# Replacements in a nanobody against a Pedobacter glyoxalase-domain protein

The target is a glyoxalase/fosfomycin resistance/dioxygenase domain-containing protein from Pedobacter.

Target sequence: MSNVIRYASVYIQNETESISFYTQYLKFTFCENVKLGVDEEWWILRKDERAETGIILIKLSTKALSKSTLILHTHDCILAYCRLREAGATELSTPLYSSLGLSFSFYDPNGNKIMLLEERKYNDLEI

Starting nanobody: DVQLVESGGGLVQAGGSLGLSCAASGTIFSYYTMGWYRQAPGKQREMVATSNSKGITFYADSAKGRFTISRDNAKNTVYLQMNSLKPEDTAVYYCNYYDSSDDDIFVFYWGQGTQVTVSS

Folding the sequences together gives this model.
Amino acid sequence: MSNVIRYASVYIQNETESISFYTQYLKFTFCENVKLGVDEEWWILRKDERAETGIILIKLSTKALSKSTLILHTHDCILAYCRLREAGATELSTPLYSSLGLSFSFYDPNGNKIMLLEERKYNDLEI
Amino acid sequence: DVQLVESGGGLVQAGGSLGLSCAASGTIFSYYTMGWYRQAPGKQREMVATSNSKGITFYADSAKGRFTISRDNAKNTVYLQMNSLKPEDTAVYYCNYYDSSDDDIFVFYWGQGTQVTVSS
């Protein structure tokens, strides 16, 4: 048995605004709301209700100060960039190559960074 | 290749009710999310409610207790029953559809919108 990443989490201020962002721009689906006493509440999002991984939107009774970065896979970074721009997403960085591949970023309504990464293909010739 | 047709909008007095519907046709995916959004003049589009393929729903705070989303998977149709309507509910209401199981963020479908006007 090995541990795997089950969920990534980010802090949010408003669940309606945040769920709207992750569904309409990133195709996440709301699956479950969990209340952890009076101080903490979770909204669990997955790509679909069968997915084993997803994100948890965490709302605290006190304002959360920390920001997170989520790195998400895309099959086509340039097309994703163009589609998000057409859909009205703002603060998109210019797509750039790194050793991991082609990526760009933008921000959720809470200031969390979302990076879309098209990883390098490994079927290159050895030359 | 999904087409969405919304209906049911109109003019209603405050405290009244309207039922909206949105029928999807064309290539229908096995796992999909449908929902309702609205946009008032000069405001950004905002979520009202969503329903995944298993009927799990989320409601915006503005909709809780007054609006009910439901779906008929046999007809690929989503409904929004709106009760206790207020003038601030005045907006164009849009239906949304997407394949929630696909990691391709390129394909979202939106309807043309239906006007809801609530007079005081």
């Amino acid at each position: 048995m090995s541990n795997v990443i089950r969920y990534a989490s980010v802090y949010i201020q408003n669940e309606t605004e945040s769920i709207s962002f992750y569904t309409q721009y990133l195709k996440f689906t709301f699956c479950e709301n969990v209340k952890l006493g009076v101080d903490e509440e979770w909204w669990i999002l997955r790509k679909d209700e069968r997915a084993e991984t997803g994100i948890i939107l965490i709302k605290l009774s006190t304002k959360a100060l920390s920001k997170s970065t989520l790195i998400l896979h895309t099959h086509d970074c340039i097309l994703a960039y163009c589609r998000l721009r057409e859909a009205g997403a703002t603060e998109l960085s210019t797509p750039l190559y790194s050793s991991l591949g082609l990526s760009f970023s933008f921000y959720d309504p809470n200031g969390n960074k979302i990076m879309l990464l098209e990883e390098r293909k490994y079927n290159d010739l050895e030359i | 290749d999904v087409q969405l047709v919304e209906s049911g909008g109109g003019l209603v007095q405050a405290g009244g009710s309207l039922g909206l519907s949105c029928a999807a046709s064309g290539t229908i995916f096995s796992y999909y999310t449908m929902g309702w959004y609205r946009q008032a003049p000069g405001k950004q589009r905002e979520m009202v409610a969503t329903s995944n393929s298993k009927g799990i729903t989320f409601y915006a705070d503005s909709a809780k207790g007054r609006f009910t989303i439901s779906r008929d998977n046999a007809k690929n149709t989503v409904y929004l029953q709106m009760n206790s309507l207020k003038p601030e509910d005045t907006a164009v209401y849009y239906c949304n559809y997407y394949d929630s199981s696909d990691d391709d963020i390129f394909v979202f479908y939106w309807g043309q919108g239906t006007q809801v006007t609530v007079s005081s």

The target site includes a hydrophobic patch (I19, F30, W43), a loop running into a strand (K27 to C31), a charged loop (K47 to R50) and a helix bearing L79, A80 and R83.

Numbering is sequential along each chain, without an antibody scheme, and residues are the binder's unless marked as the target's. All structures and binding effects are computed rather than measured.

## S101D + I105G

Q: In CDR3, S101 makes no lasting contact and I105 grazes target L26, K27 and K47. Is binding preserved with S101D + I105G?

A: No, predicted binding falls sharply, and the starting design stays. No reliable pose emerges, so contacts offer no explanation; glycine may make the loop too flexible.

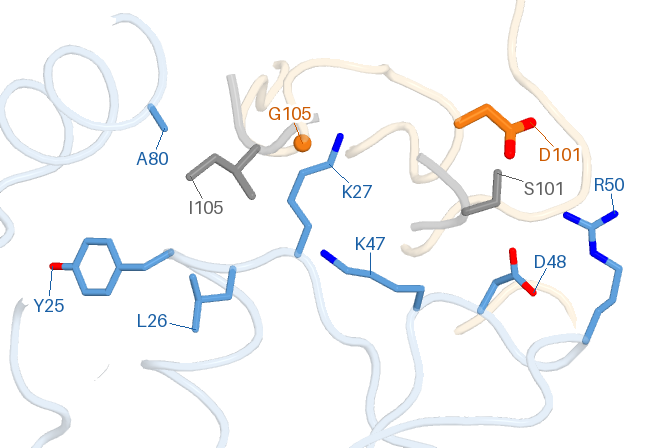
S101D + I105G near target L26, K27 and K47, with old side chains gray, new ones orange and target residues blue. In every panel, a dashed line is a polar contact in that particular model; only those that persist from model to model count as bonds in the text.

## I56P + F58N

Q: In CDR2, I56 rests against target F30 and C31, while F58 covers target E15, T16, I19, F30 and W43. Is this binder improved by I56P + F58N?

A: It appears not; modelled binding worsens greatly, and the pose becomes uncertain. Asparagine probably covers the hydrophobic patch poorly, and proline may distort CDR2.

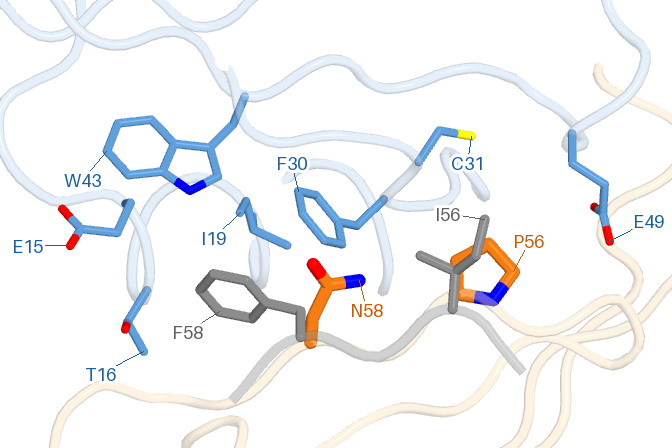
I56P + F58N, overlaid on the earlier pose, near target I19, F30, C31 and W43.

## F58Q + S100T

Q: F58 covers that patch, while S100 in CDR3 brushes target K27, K47 and D48. Would F58Q + S100T be expected to raise or lower binding?

A: Lower it greatly, most likely. No dependable pose remains. Putting a polar amide against nonpolar surface is a plausible cause, though S100T may contribute.

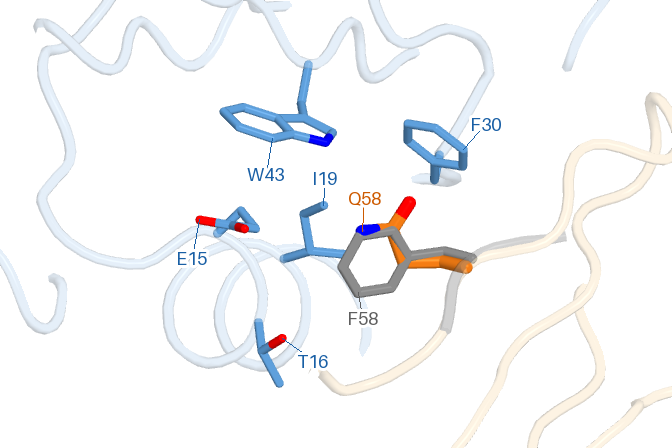
F58Q, overlaid on the earlier pose, near target I19, F30 and W43.

## T33V + F58N

Q: T33 in CDR1 hydrogen-bonds to target T29, and F58 lies on the patch. Does T33V + F58N improve complementarity?

A: No, computed binding is far worse, without a convincing pose. Valine resembles threonine but lacks its hydroxyl, so the mutant probably forfeits both a hydrogen bond and aromatic packing.

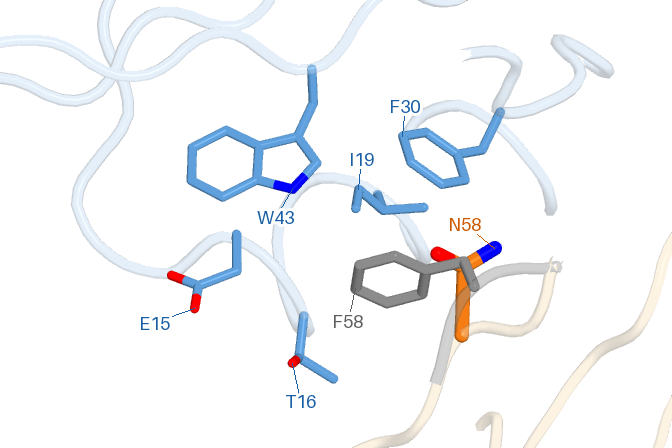
F58N beside target I19, F30 and W43.

## F58M + I105V

Q: F58 packs broadly, whereas I105 only skims the target. True or false: with F58M + I105V, the binder no longer binds as well as the best design so far.

A: True, it is predicted to bind far less well, with no settled pose. Methionine is hydrophobic, so the patch may need a flat ring too.

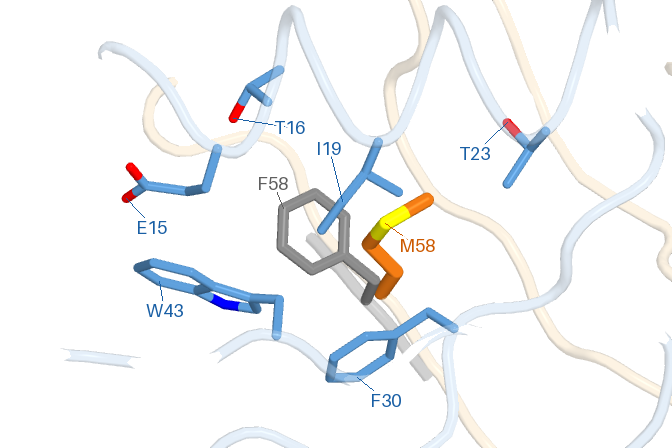
F58M, overlaid on the earlier pose, near target I19, T23, F30 and W43.

## F58L + I105L

Q: Leucine now replaces both the patch-covering F58 and the lightly touching I105. Is binding diminished with F58L + I105L?

A: Yes, predicted binding is greatly diminished and the pose unresolved. F58 is never replaced alone, but its loss is common to five poor mutants, suggesting that its ring matters.

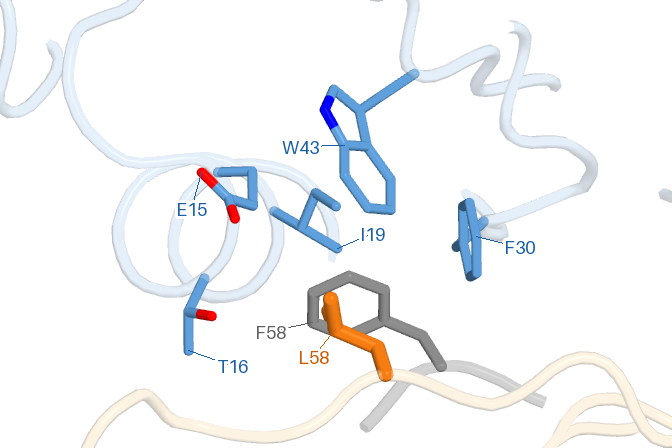
F58L facing target I19, F30 and W43.

## D103Y + F106M

Q: In CDR3, D103 grazes target H75. F106 lies against target L79, A80 and R83, with a backbone hydrogen bond to the last. Is binding preserved with D103Y + F106M?

A: No, it is predicted to drop. Y103 finds no steady partner, while M106 meets target L26, A80, R83 and L84 without the hydrogen bond. Losing that bond or the ring may be responsible.

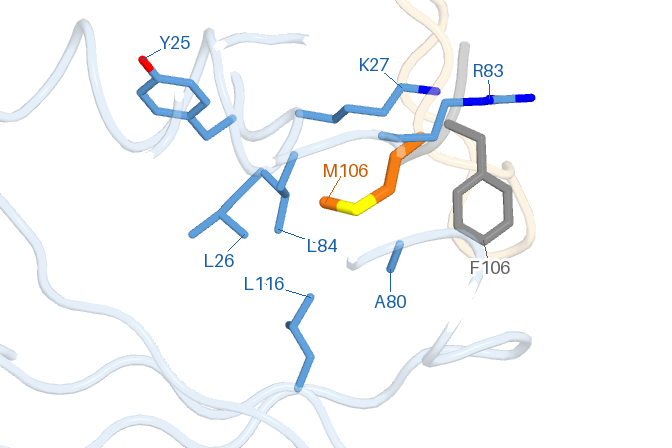
F106M among target L26, A80, R83 and L84.

## N52R + I105F

Q: N52 in CDR2 lightly touches target T29, F30 and E49, and I105 brushes target L26, K27 and K47. Is this binder improved by N52R + I105F?

A: It appears not; computed binding is much worse. With no trustworthy pose the cause is unclear, though either larger side chain could crowd the interface.

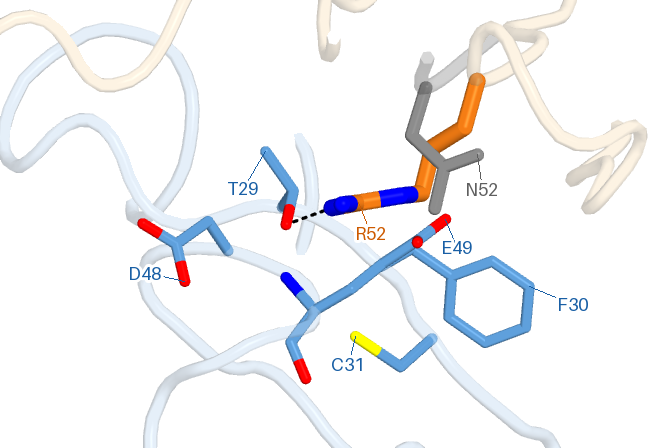
N52R near target T29, F30 and E49.

## Y31I + S100Y

Q: Y31 in CDR1 leans on target R50, and S100 skims target K27, K47 and D48. Would Y31I + S100Y be expected to raise or lower binding?

A: Lower it, most likely. I31 makes no lasting contact and Y100 only grazes target D48. Y32 now packs there, but hydrogen bonds from Y37 to target T23 and Y98 to target F28 disappear, suggesting an unfavorable shift.

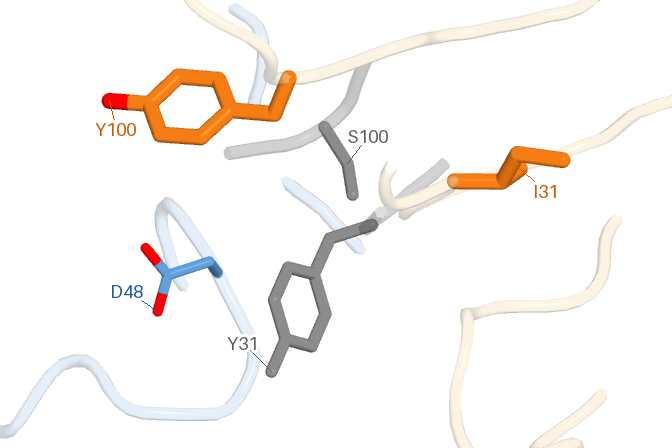
Y31I + S100Y near target D48, with the old binder overlaid on the new pose.

## T33D + S100R

Q: T33 hydrogen-bonds to target T29, and S100 borders the charged loop. Does T33D + S100R improve complementarity?

A: No, predicted binding is far worse. R100 packs against target T29, bonds to target K47's backbone and forms a salt bridge with target E49. D33 keeps the hydrogen bond but sits near that same glutamate. Repulsion, with contacts lost by Y37, D61 and F108, may outweigh the gains.

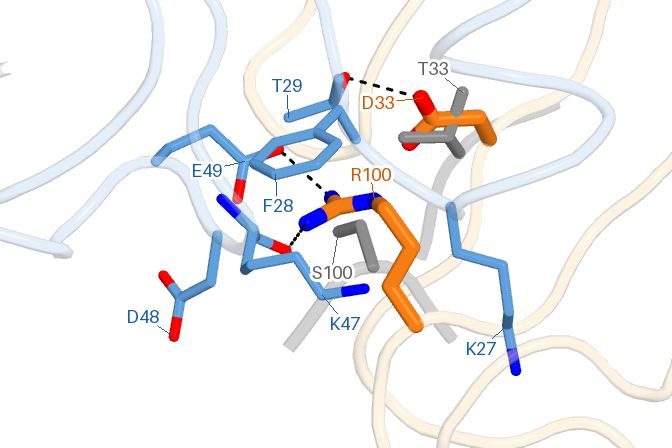
T33D + S100R beside target T29, K47 and E49.

## T33N + V107D

Q: T33 bonds to target T29, and V107 in CDR3 makes a backbone hydrogen bond to target K27. True or false: with T33N + V107D, the binder no longer binds as well as the starting design.

A: False; it is predicted to bind better and becomes the best design so far. N33 both bonds to and packs against target T29, while N52 and S53 gain contacts with target E49. D107 only brushes target K27, and Y37 loses its hydrogen bond. A neutral amide may suit this acidic neighborhood, although neither replacement is tested alone.

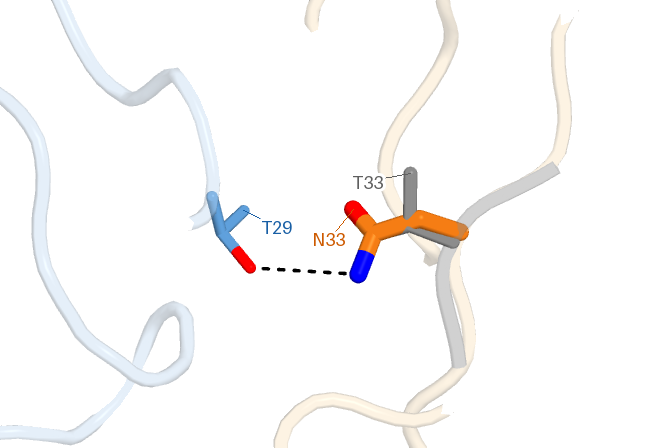
T33N beside target T29.

## S100D + I105L

Q: S100 now bonds to target T29 and K47's backbone and rests on target D48; I105 packs against target L26, A80 and L84. Is binding diminished with S100D + I105L?

A: Yes, modelled binding is diminished, so neither is kept. D100 rests on target K47 without those bonds, L105 makes only glancing contacts, and N52 and S53 release target E49. Added negative charge may be unwelcome beside target D48 and E49.

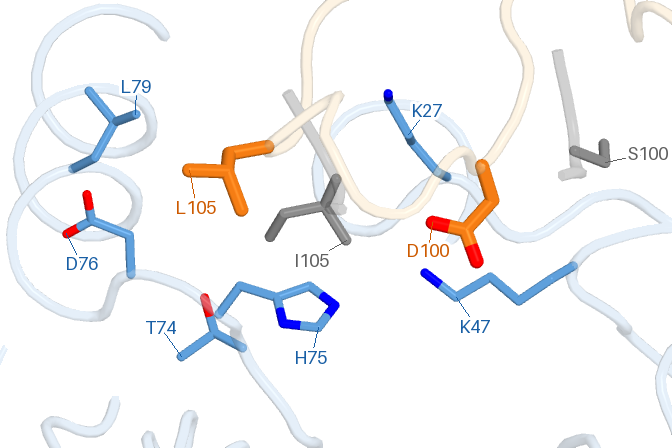
S100D + I105L near target K47, T74 and H75, with the old binder overlaid on the new pose.

## Y31P + T57A

Q: Y31 leans on target R50, and T57 in CDR2 grazes target F30. Is binding preserved with Y31P + T57A?

A: Preserved and improved, by prediction, making this the best design so far. P31 packs across target D48, E49 and R50, and S100 gains packing against target K47. A57 still just grazes target F30. Proline's compact ring may fit the charged loop better, though T57A could contribute.

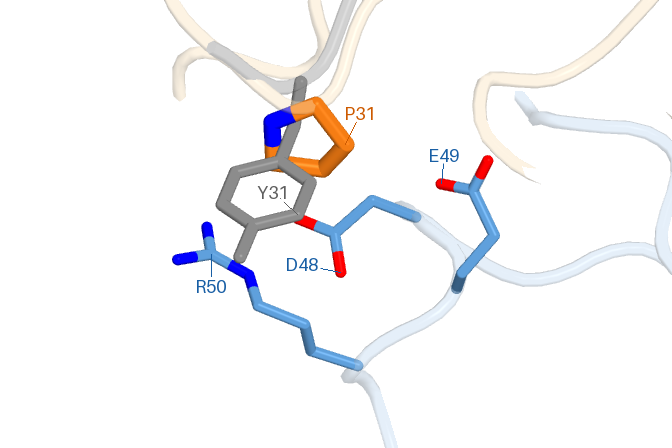
Y31P against target D48, E49 and R50.

## I105L + F108N

Q: In CDR3, I105 now rests on target A80, and F108 on target T23, Q24 and K27. Is this binder improved by I105L + F108N?

A: It appears not; predicted binding hardly changes, and neither is kept. L105 touches only lightly, but N108 hydrogen-bonds to target Q24's backbone and Y98 reaches target T23, perhaps offsetting the lost packing.

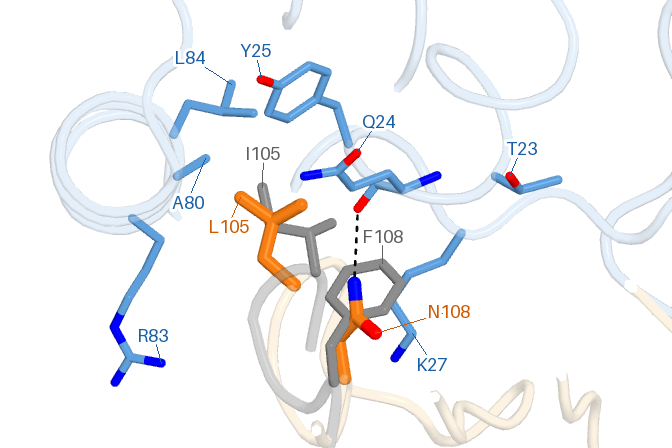
I105L + F108N near target Q24, K27 and R83.

## P31V + D104N

Q: P31 spans target D48 to R50, and D104 in CDR3 makes a backbone hydrogen bond to target K27. Would P31V + D104N be expected to raise or lower binding?

A: Lower it, most likely. N104 keeps the bond, but V31 packs only against target D48, and S100 loses contacts with the charged loop. This looser fit may outweigh a new salt bridge from D102 to target K27.

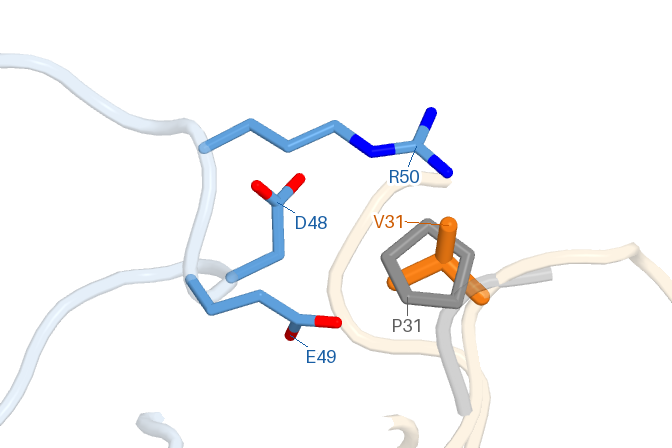
P31V near target D48, E49 and R50.

## S101N + F106I

Q: S101 brushes target K27, and F106 lies against target L79 and R83. Does S101N + F106I improve complementarity?

A: No, computed binding is about the same, and neither is kept. N101 stays peripheral, while I106 packs against target R83 and L84, suggesting that this helix accepts a branched hydrophobic side chain too.

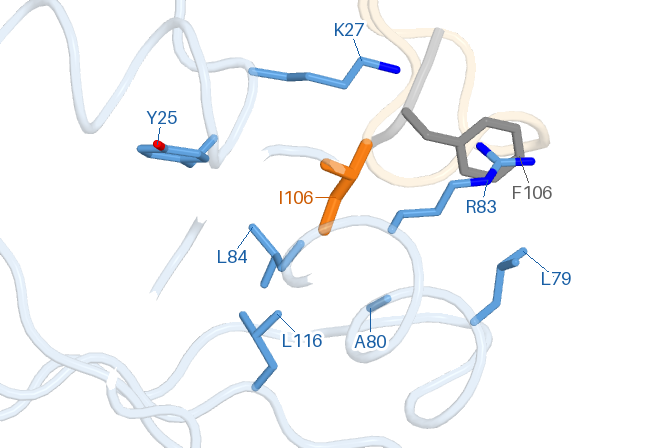
F106I beside target L79, R83 and L84.

## D103Q + I105V

Q: D103 grazes target H75, and I105 rests on target A80. True or false: with D103Q + I105V, the binder no longer binds as well as the best design so far.

A: False; it is predicted to bind about as well, though neither is kept. Both new residues touch lightly, and D104 trades its bond to target K27 for one to target T74, possibly an even exchange.

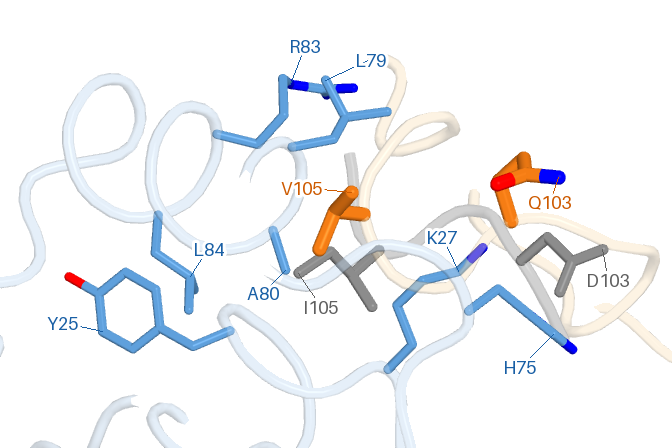
D103Q + I105V near target K27, H75 and A80.

## The design with Y31P + T33N + T57A + V107D

The best design overall carries these four replacements. It is predicted to bind far better than the start, through a confidently modelled interface.

Final sequence: DVQLVESGGGLVQAGGSLGLSCAASGTIFSPYNMGWYRQAPGKQREMVATSNSKGIAFYADSAKGRFTISRDNAKNTVYLQMNSLKPEDTAVYYCNYYDSSDDDIFDFYWGQGTQVTVSS

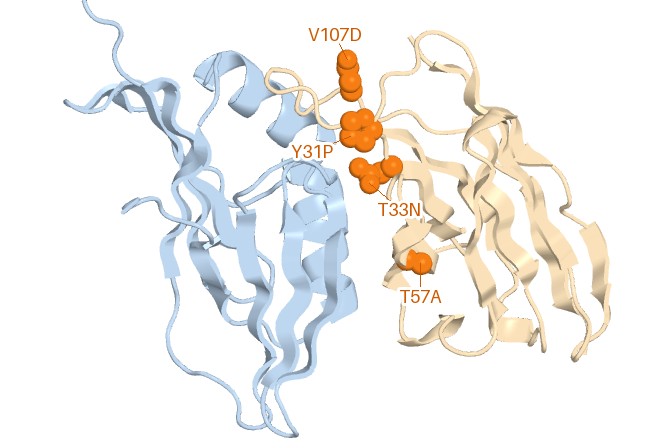
The final complex, with the target pale blue, the binder pale orange and side chains differing from the start as orange spheres.

## What this target wants

The predictions favor phenylalanine at binder position 58, over target I19, F30 and W43. They also favor a neutral hydrogen-bonding asparagine at 33 against target T29, and proline at 31, with small polar N52, S53 and S100, along the charged loop. Y98 and the CDR3 backbone hold target K27, while a hydrophobic residue at 106 meets the helix around target R83. Positions 101, 103, 105 and 108 accept some change.

The predictions disfavor polar or aliphatic residues at 58, aspartate at 33 or 100, bulky residues at 52 or 100, and glycine or phenylalanine at 105. Because replacements come in pairs, each single-position preference remains an inference.